The target is a bacterial GIY-YIG nuclease family protein.

Target sequence: MTTLEKRFEQDMISIYTTAKKECGYNANRFLQMIGAKGGLATAKQLIGKPGGTDGFTTLWEHGRLDLSVEAYVLKPEYAELFTEDEKKMCRDRLLQFGYEIN

Starting minibinder: QSKLKKKVIKLFKKYAKALKNWAKQIKKFYDDDDEDKELVFEIKEAEKYIKELIKELKNENMSDEELRKILKEARKLFRKLRRKYFARLSR

Backbone model:
């Protein structure tokens, strides 16, 4: 696992912890998936689900799409980890819910 | 109580706004067949229902138990229509 992939995984764990602490949202399956296959593979699987996960909707309900996997996929430092199609999918999904990434 | 009610009203306003936007998106970009027209109708009826719930919440005293039941049903409806909407976008 590259240094960049390791950092991305640490961020996936961090958004789990923050969502639990600040939203009361306990994303147990998300954490279990990270443990089983790593943060990058987990993120790619979850963003590929049409319309996103129930977790994405839960974060939107709390006004915390900043904690979404989709928002992290679009961070410039992680651009090389994802295809243009994966990034477009995340961008479109976030825009459909009124979230702006600049 | 009053705090939960305010949170539920705020959330339902977010739901209604999202549903309105989704119906508008389908009509503008995808309204090609009967399935699309039926989805638009379903979304608009859900928006109407959510708006009626907001009025009811503002005008009636409700226990937290009643609020949680209403929230649970509205959330289920919203998440169902969200899945249908995004499945349509993926078609």
């Amino acid at each position: 696992m590259t240094t960049l992939e390791k950092r991305f995984e640490q961020d996936m764990i961090s958004i789990y912890t923050t969502a639990k602490k600040e939203c009361g949202y306990n994303a147990n399956r998300f954490l279990q998936m990270i443990g089983a296959k790593g943060g990058l593979a987990t993120a790619k699987q979850l963003i590929g689900k049409p319309g996103g996960t129930d977790g994405f909707t839960t974060l939107w309900e709390h006004g915390r799409l900043d904690l979404s996997v989709e928002a992290y996929v679009l961070k410039p430092e992680y651009a090389e980890l994802f295809t243009e199609d994966e990034k477009k999918m995340c961008r479109d999904r976030l825009l459909q819910f009124g979230y702006e990434i600049n | 109580q009053s705090k939960l009610k305010k949170k539920v009203i705020k959330l339902f306003k977010k739901y209604a706004k999202a549903l309105k936007n989704w119906a508008k998106q389908i009509k503008k970009f995808y309204d090609d067949d009967d399935e699309d027209k039926e989805l638009v109708f379903e979304i608009k009826e859900a928006e109407k229902y959510i708006k009626e719930l907001i009025k009811e919440l503002k005008n009636e005293n409700m226990s937290d138990e009643e609020l949680r039941k209403i929230l649970k049903e509205a959330r289920k409806l919203f998440r169902k229509l969200r899945r249908k909407y995004f499945a349509r976008l993926s078609r």

None of these binders has been made or tested, so every structure and binding effect is a prediction.

## Design 1

Problem: Binder Lys14, in helix 1, rests against target Trp60. In helix 3, Arg75 and Arg79 form salt bridges with target Glu61, and Arg79 also touches Thr57 and hydrogen-bonds to Thr58. What does Lys14Glu + Arg75Val + Arg79Met do?

Solution: The predicted loss is large, and the starting design remains the incumbent, the best so far. No reliable binding pose emerges. Removing three positive charges near an acidic target residue is a plausible cause, though no single replacement can be blamed.

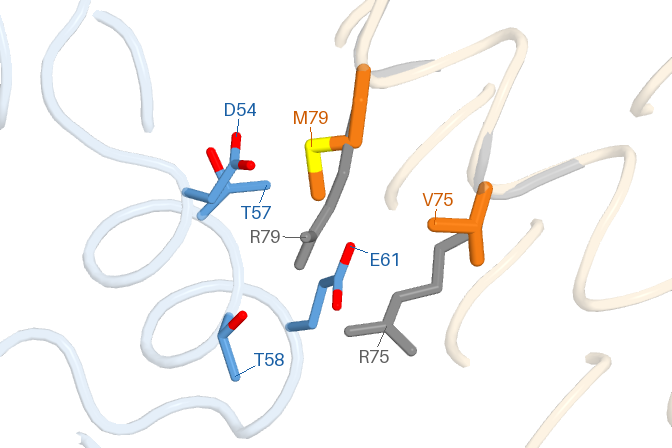
Arg79Met and Arg75Val (old side chains gray, new orange) are overlaid on the earlier pose near target Asp54, Thr57, Thr58 and Glu61 (blue). Here and below, any dashes link polar atoms that lie close in one sampled model; the text goes by what most predictions agree on, which may be fewer bonds.

## Design 2

Problem: Can Lys14Phe substitute an aromatic ring for the binder lysine lying against target Trp60?

Solution: It is predicted to be very harmful, leaving the binder's placement uncertain. Lysine's flexible, positively charged chain may suit the tryptophan ring and nearby Glu61 better than a rigid, neutral group does.

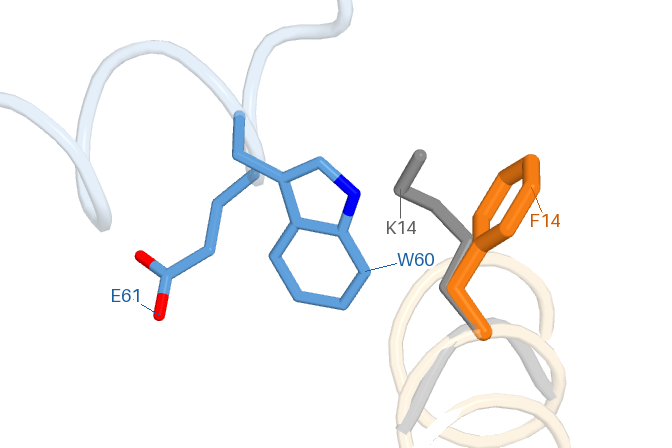
Lys14Phe is overlaid on the earlier pose beside target Trp60 and Glu61.

## Design 3

Problem: In binder helix 3, Phe78 contacts target Trp60, while Phe86 contacts Gly51, Gln96 and Phe97. How does Phe78Ile + Phe86Trp fare?

Solution: The predicted effect is strongly negative, with no dependable pose. Shrinking one ring-bearing residue to a branched chain while enlarging another could upset the fit, but their shares cannot be separated.

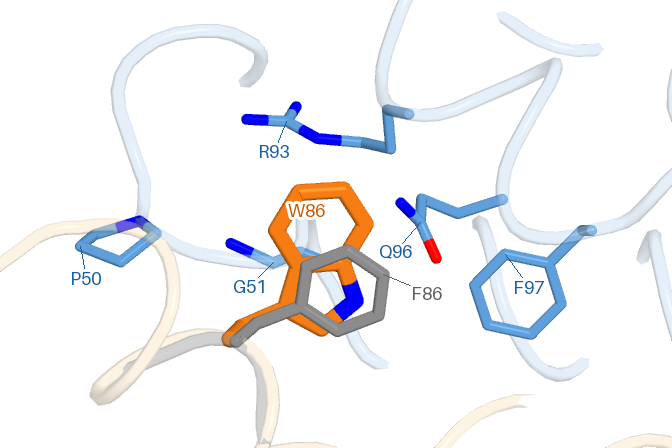
Phe86Trp is overlaid on the earlier pose near target Pro50, Gly51, Gln96 and Phe97.

## Design 4

Problem: Binder Arg75 pairs with target Glu61. What follows from Arg75Asn alone?

Solution: A large predicted loss follows, and the complex cannot be modelled with confidence. Asparagine is short and neutral, like the valine in design 1, so this position probably needs arginine's reach and charge.

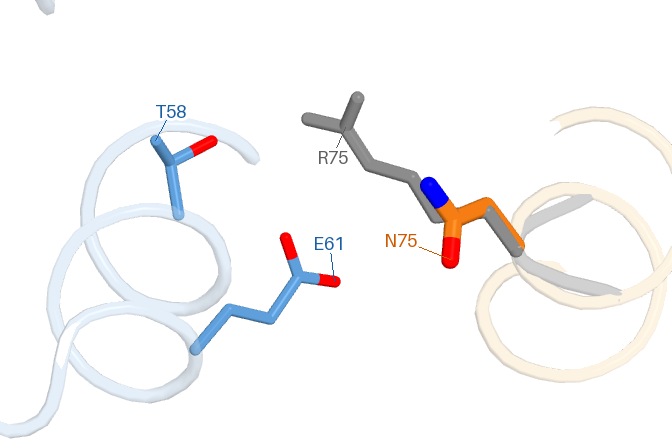
Arg75Asn is overlaid on the earlier pose near target Thr58 and Glu61.

## Design 5

Problem: Phe86Leu keeps a hydrophobic binder residue facing target Gly51, Gln96 and Phe97. How does it compare?

Solution: It is predicted to be harmful, and the pose is again uncertain. Leucine may cover this patch less well than a flat ring. The starting design stays the incumbent.

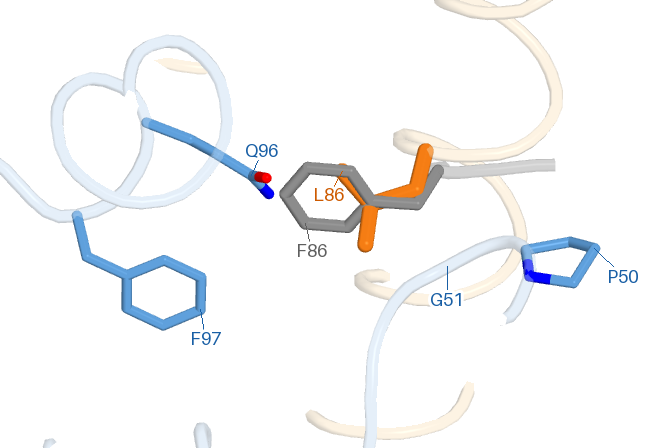
Phe86Leu is shown with target Pro50, Gly51, Gln96 and Phe97.

## Design 6

Problem: Binder Lys7, early in helix 1, has no consistent contact with the target. What does Lys7Trp do?

Solution: It brings a predicted gain and becomes the incumbent. Trp7 only grazes target Glu61 and His62, while binder Tyr85 stops packing against Gln96. The big ring may cover the edge of the site, though such light contact explains little.

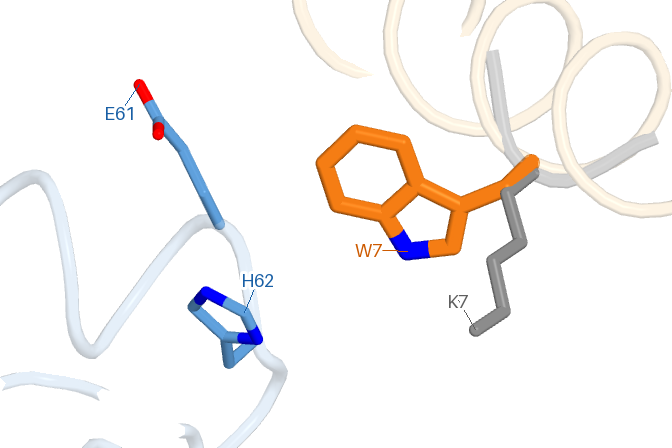
Lys7Trp is shown with target Glu61 and His62.

## Design 7

Problem: Binder Ala18, in helix 1, touches target Trp60 with its methyl group. What is the effect of Ala18Phe?

Solution: The replacement is predicted to be helpful and joins Trp7 in the incumbent. Phe18 reaches both Trp60 and Phe97 of the target, although binder Trp22 now barely meets Phe97. The larger side chain likely fills hydrophobic space between the two target rings.

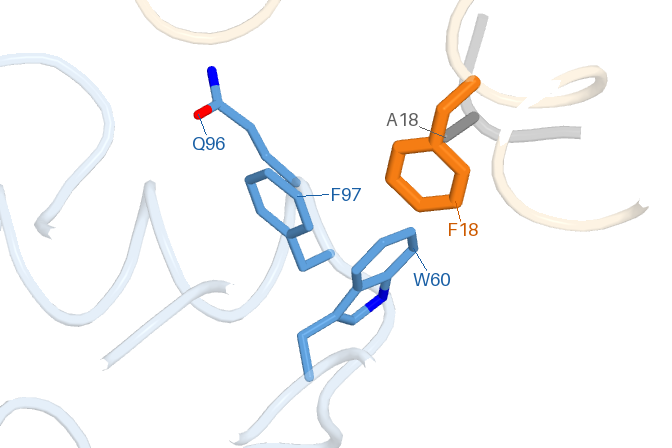
Ala18Phe is shown with target Trp60, Gln96 and Phe97.

## Design 8

Problem: Binder Phe86 now lies against target Pro50, Gly51, Gln96 and Phe97. How does Phe86Trp fare by itself?

Solution: The predicted effect is negative. Trp86 keeps only Pro50 and Gly51, and binder Arg82 loses its hold on target Gly52 and Thr57. In this setting, the bulkier ring seems to sit differently and disturb its neighbor.

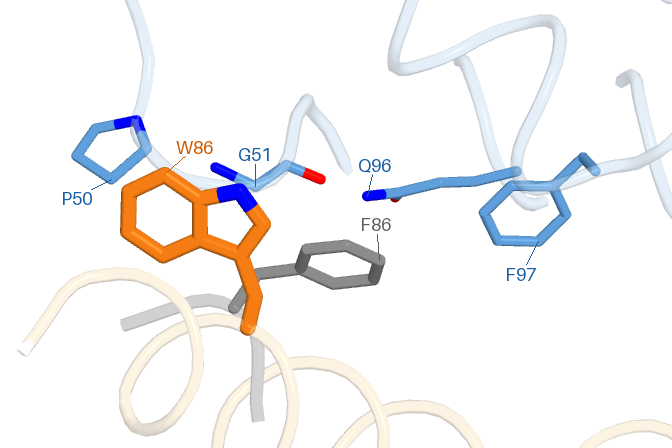
Phe86Trp is shown with target Pro50, Gly51, Gln96 and Phe97.

## Design 9

Problem: Binder Tyr15 packs against target Trp60 and Glu61, hydrogen-bonding to the latter, and Phe18 spans Trp60 and Phe97. In helix 3, Arg82 hydrogen-bonds to target Thr57 and the backbone of Gly51 and Gly52. What does Tyr15Asn + Phe18Pro + Arg82Phe do?

Solution: The combination is predicted to be very harmful and yields no trustworthy pose. Any of the three could contribute: asparagine lacks tyrosine's ring, proline tends to break helices, and phenylalanine's side chain cannot make arginine's hydrogen bonds.

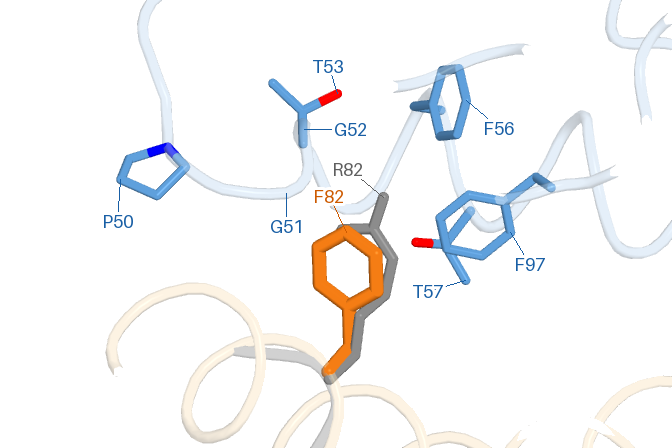
Arg82Phe is overlaid on the earlier pose near target Gly51, Gly52, Thr57 and Phe97.

## Design 10

Problem: Binder Asn21, in helix 1, makes no lasting target contact. What comes of Asn21Phe?

Solution: The result is a predicted loss. Phe21 just brushes target Gln96, and binder Trp22 regains its packing on Phe97. The contacts give no clear cause, though a mostly exposed hydrophobic ring could be unfavorable.

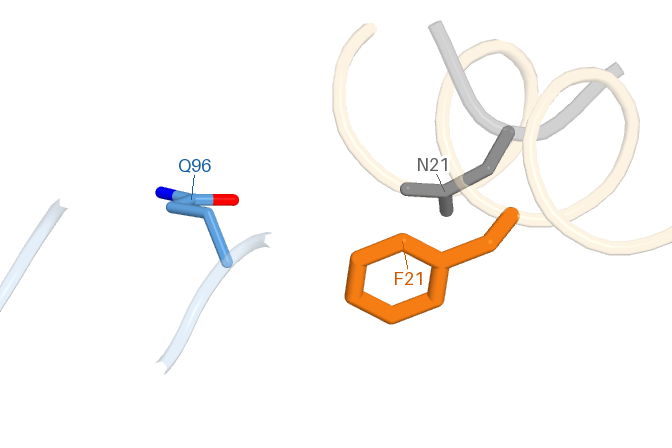
Asn21Phe is shown with target Gln96.

## Design 11

Problem: Binder Leu11, in helix 1, sits against target Glu61. How does the similarly sized Leu11Met compare?

Solution: The predicted effect is strongly negative. Met11 still touches Glu61, so the contacts do not account for it. Leucine's branched, less flexible shape may matter here.

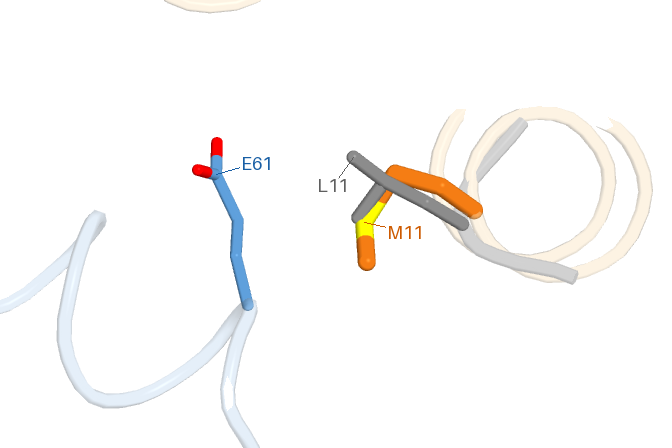
Leu11Met is shown with target Glu61.

## Design 12

Problem: Binder Trp22, in helix 1, lightly touches target Phe97, and Arg82 hydrogen-bonds to Gly51, Gly52 and Thr57. What does Trp22Tyr + Arg82Tyr do?

Solution: The pair is predicted to be harmful. Tyr22 remains in faint contact with Phe97. Tyr82 keeps a bond to the Gly51 backbone and packs against Phe97, but gives up Gly52 and Thr57. Either the smaller ring at 22 or the lost bonds could be responsible.

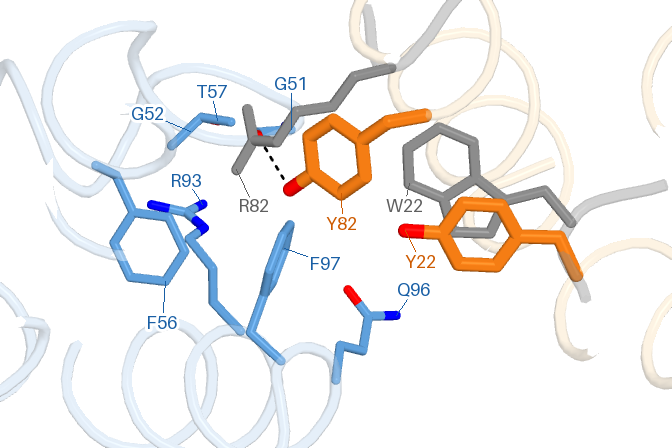
Arg82Tyr and Trp22Tyr are shown with target Gly51, Gly52, Thr57 and Phe97.

## Design 13

Problem: Binder Trp22 skims target Phe97, while Lys44, in helix 2, has no regular target contact. What about Trp22Tyr + Lys44Glu?

Solution: This is a large predicted loss. Tyr22 also skims Phe97 and Glu44 stays clear of the target, so the contacts offer no explanation. Trp22Tyr is common to this design and the last, which makes it a suspect, but the charge reversal may contribute.

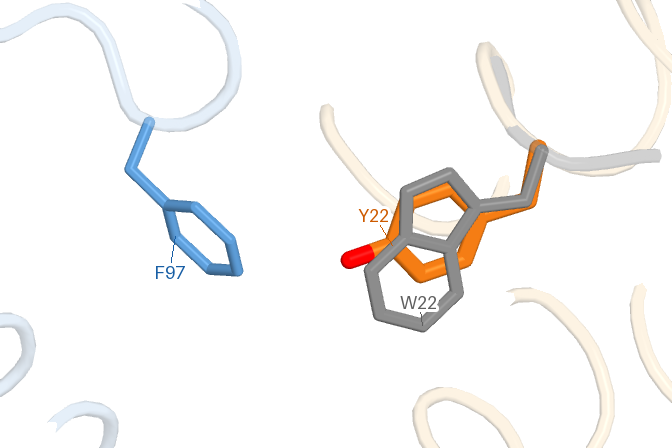
Trp22Tyr is shown with target Phe97.

## Design 14

Problem: Binder Phe18 bridges target Trp60 and Phe97. What happens with Phe18Leu?

Solution: The replacement is predicted to be harmless, with no clear gain, so the incumbent keeps Phe18. Leu18 reaches both rings, binder Trp22 packs against Phe97 again, and Tyr85 recovers its contact and hydrogen bond with target Gln96. Hydrophobic bulk seems to count for more than aromaticity here.

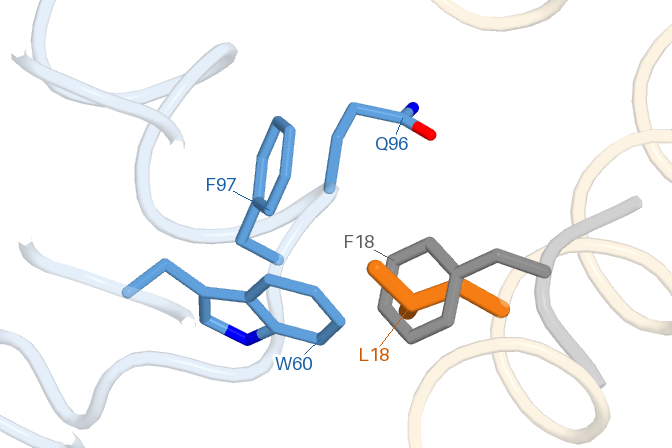
Phe18Leu is shown with target Trp60, Gln96 and Phe97.

## Design 15

Problem: Binder Phe86 contacts target Pro50, Gly51, Gln96 and Phe97, while neighboring Ala87 has no stable contact. How does Phe86Trp + Ala87Leu fare?

Solution: The predicted effect is positive, and both replacements enter the incumbent. Leu87 covers target Pro50 and Gly51, while Trp86 packs against Gly51, Gly52, Phe56, Arg93 and Phe97 and hydrogen-bonds to Gln96. Binder Trp22 and Phe78 also pack on Phe97, though Lys14 and Arg82 each lose a bond to the target backbone.

Design 8 tried Trp86 alone on the same incumbent, so Leu87 makes the difference, perhaps by occupying the loop and steering the tryptophan further into the site. Leu87 was never tried alone.

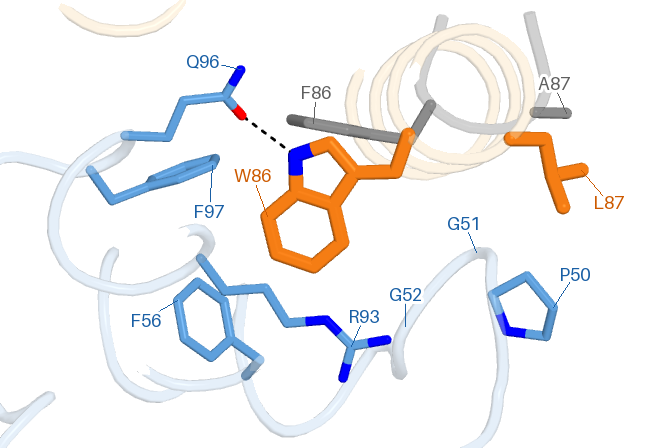
Phe86Trp and Ala87Leu are shown with target Pro50, Gly51, Gly52, Phe56, Arg93, Gln96 and Phe97.

## Design 16

Problem: Binder Trp22 now packs against target Phe97. What does Trp22Tyr do alone?

Solution: It is predicted to be very harmful. Tyr22 has no steady target contact. Binder Phe78 loses target Thr57 and Phe97, and Arg79 stops packing against Asp54, although Lys14 regains its bond to the Trp60 backbone. Tryptophan's larger ring probably supports the surrounding packing, which would also fit designs 12 and 13.

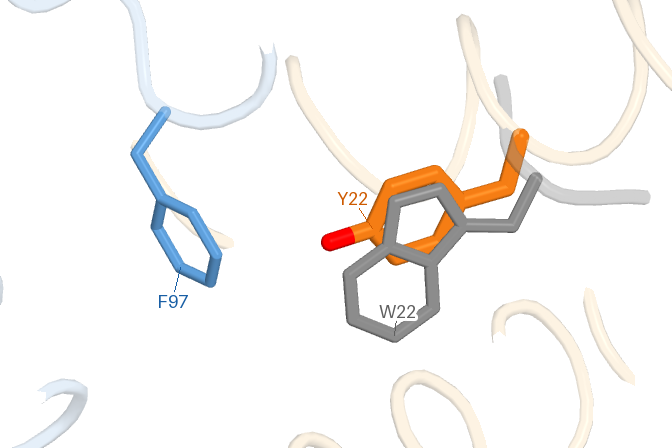
Trp22Tyr is shown with target Phe97.

## Design 17

Problem: Binder Glu52, in helix 2, has no persistent target contact, and Ser90, ending helix 3, touches target Pro50. Arg82 hydrogen-bonds to target Gly51, Thr53 and Thr57, forms a salt bridge with Asp54, and packs against Gly52 and Phe97. What does Glu52Lys + Arg82Tyr + Ser90Asn do?

Solution: The three together give a predicted gain and form the new incumbent. Tyr82 packs against target Gly51, Gln96 and Phe97 and hydrogen-bonds to Gln96, while Lys52 and Asn90 make no steady contact. Binder Lys14 and Trp22 gain bonds to the target backbone and Phe18 reaches Gly98, but Trp86 loses Gly52, Phe56 and Arg93.

Tyr82 may extend the aromatic cluster around Phe97, though its contribution is not isolated. If so, the predicted loss in design 12 may reflect Tyr22 or the different neighbors.

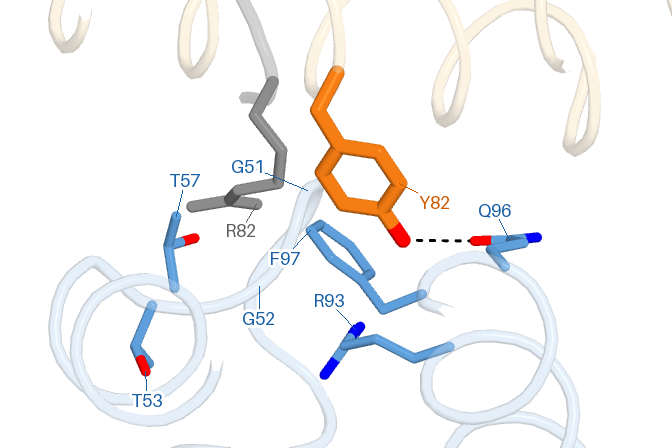
Arg82Tyr is shown with target Gly51, Thr57, Gln96 and Phe97.

## The final design

Design 17 is the best overall, with a confidently modelled interface and a large predicted gain over the start. It carries Lys7Trp + Ala18Phe + Glu52Lys + Arg82Tyr + Phe86Trp + Ala87Leu + Ser90Asn.

Final sequence: QSKLKKWVIKLFKKYAKFLKNWAKQIKKFYDDDDEDKELVFEIKEAEKYIKKLIKELKNENMSDEELRKILKEARKLFRKLYRKYWLRLNR

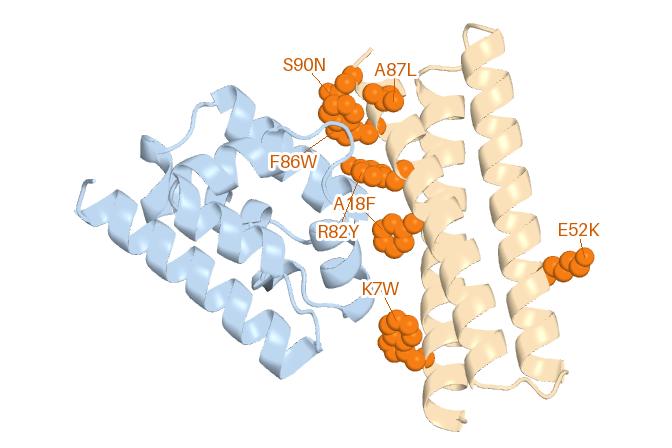
The final complex shows the target in pale blue, the binder in pale orange and the replaced side chains as orange spheres.

## What this target wants

Around target Glu61 and Asp54, the predictions favor long, positively charged side chains, supplied by binder Arg75 and Arg79. Leu11 and Tyr15 also meet Glu61, and Lys14 lies along Trp60.

Around target Trp60 and Phe97, they favor hydrophobic bulk: phenylalanine or leucine at binder position 18, tryptophan at 22, and the retained Phe78. Toward target Gln96 and the Pro50–Gly51 loop, the preferred design uses Tyr82, Tyr85 and Trp86, with Trp86 favored only alongside Leu87. Trp7 is favored at the edge despite little contact.

The predictions argue against short neutral residues at 75, phenylalanine at 14 or 21, and leucine at 86. They also warn against two seemingly mild replacements, Leu11Met and Trp22Tyr.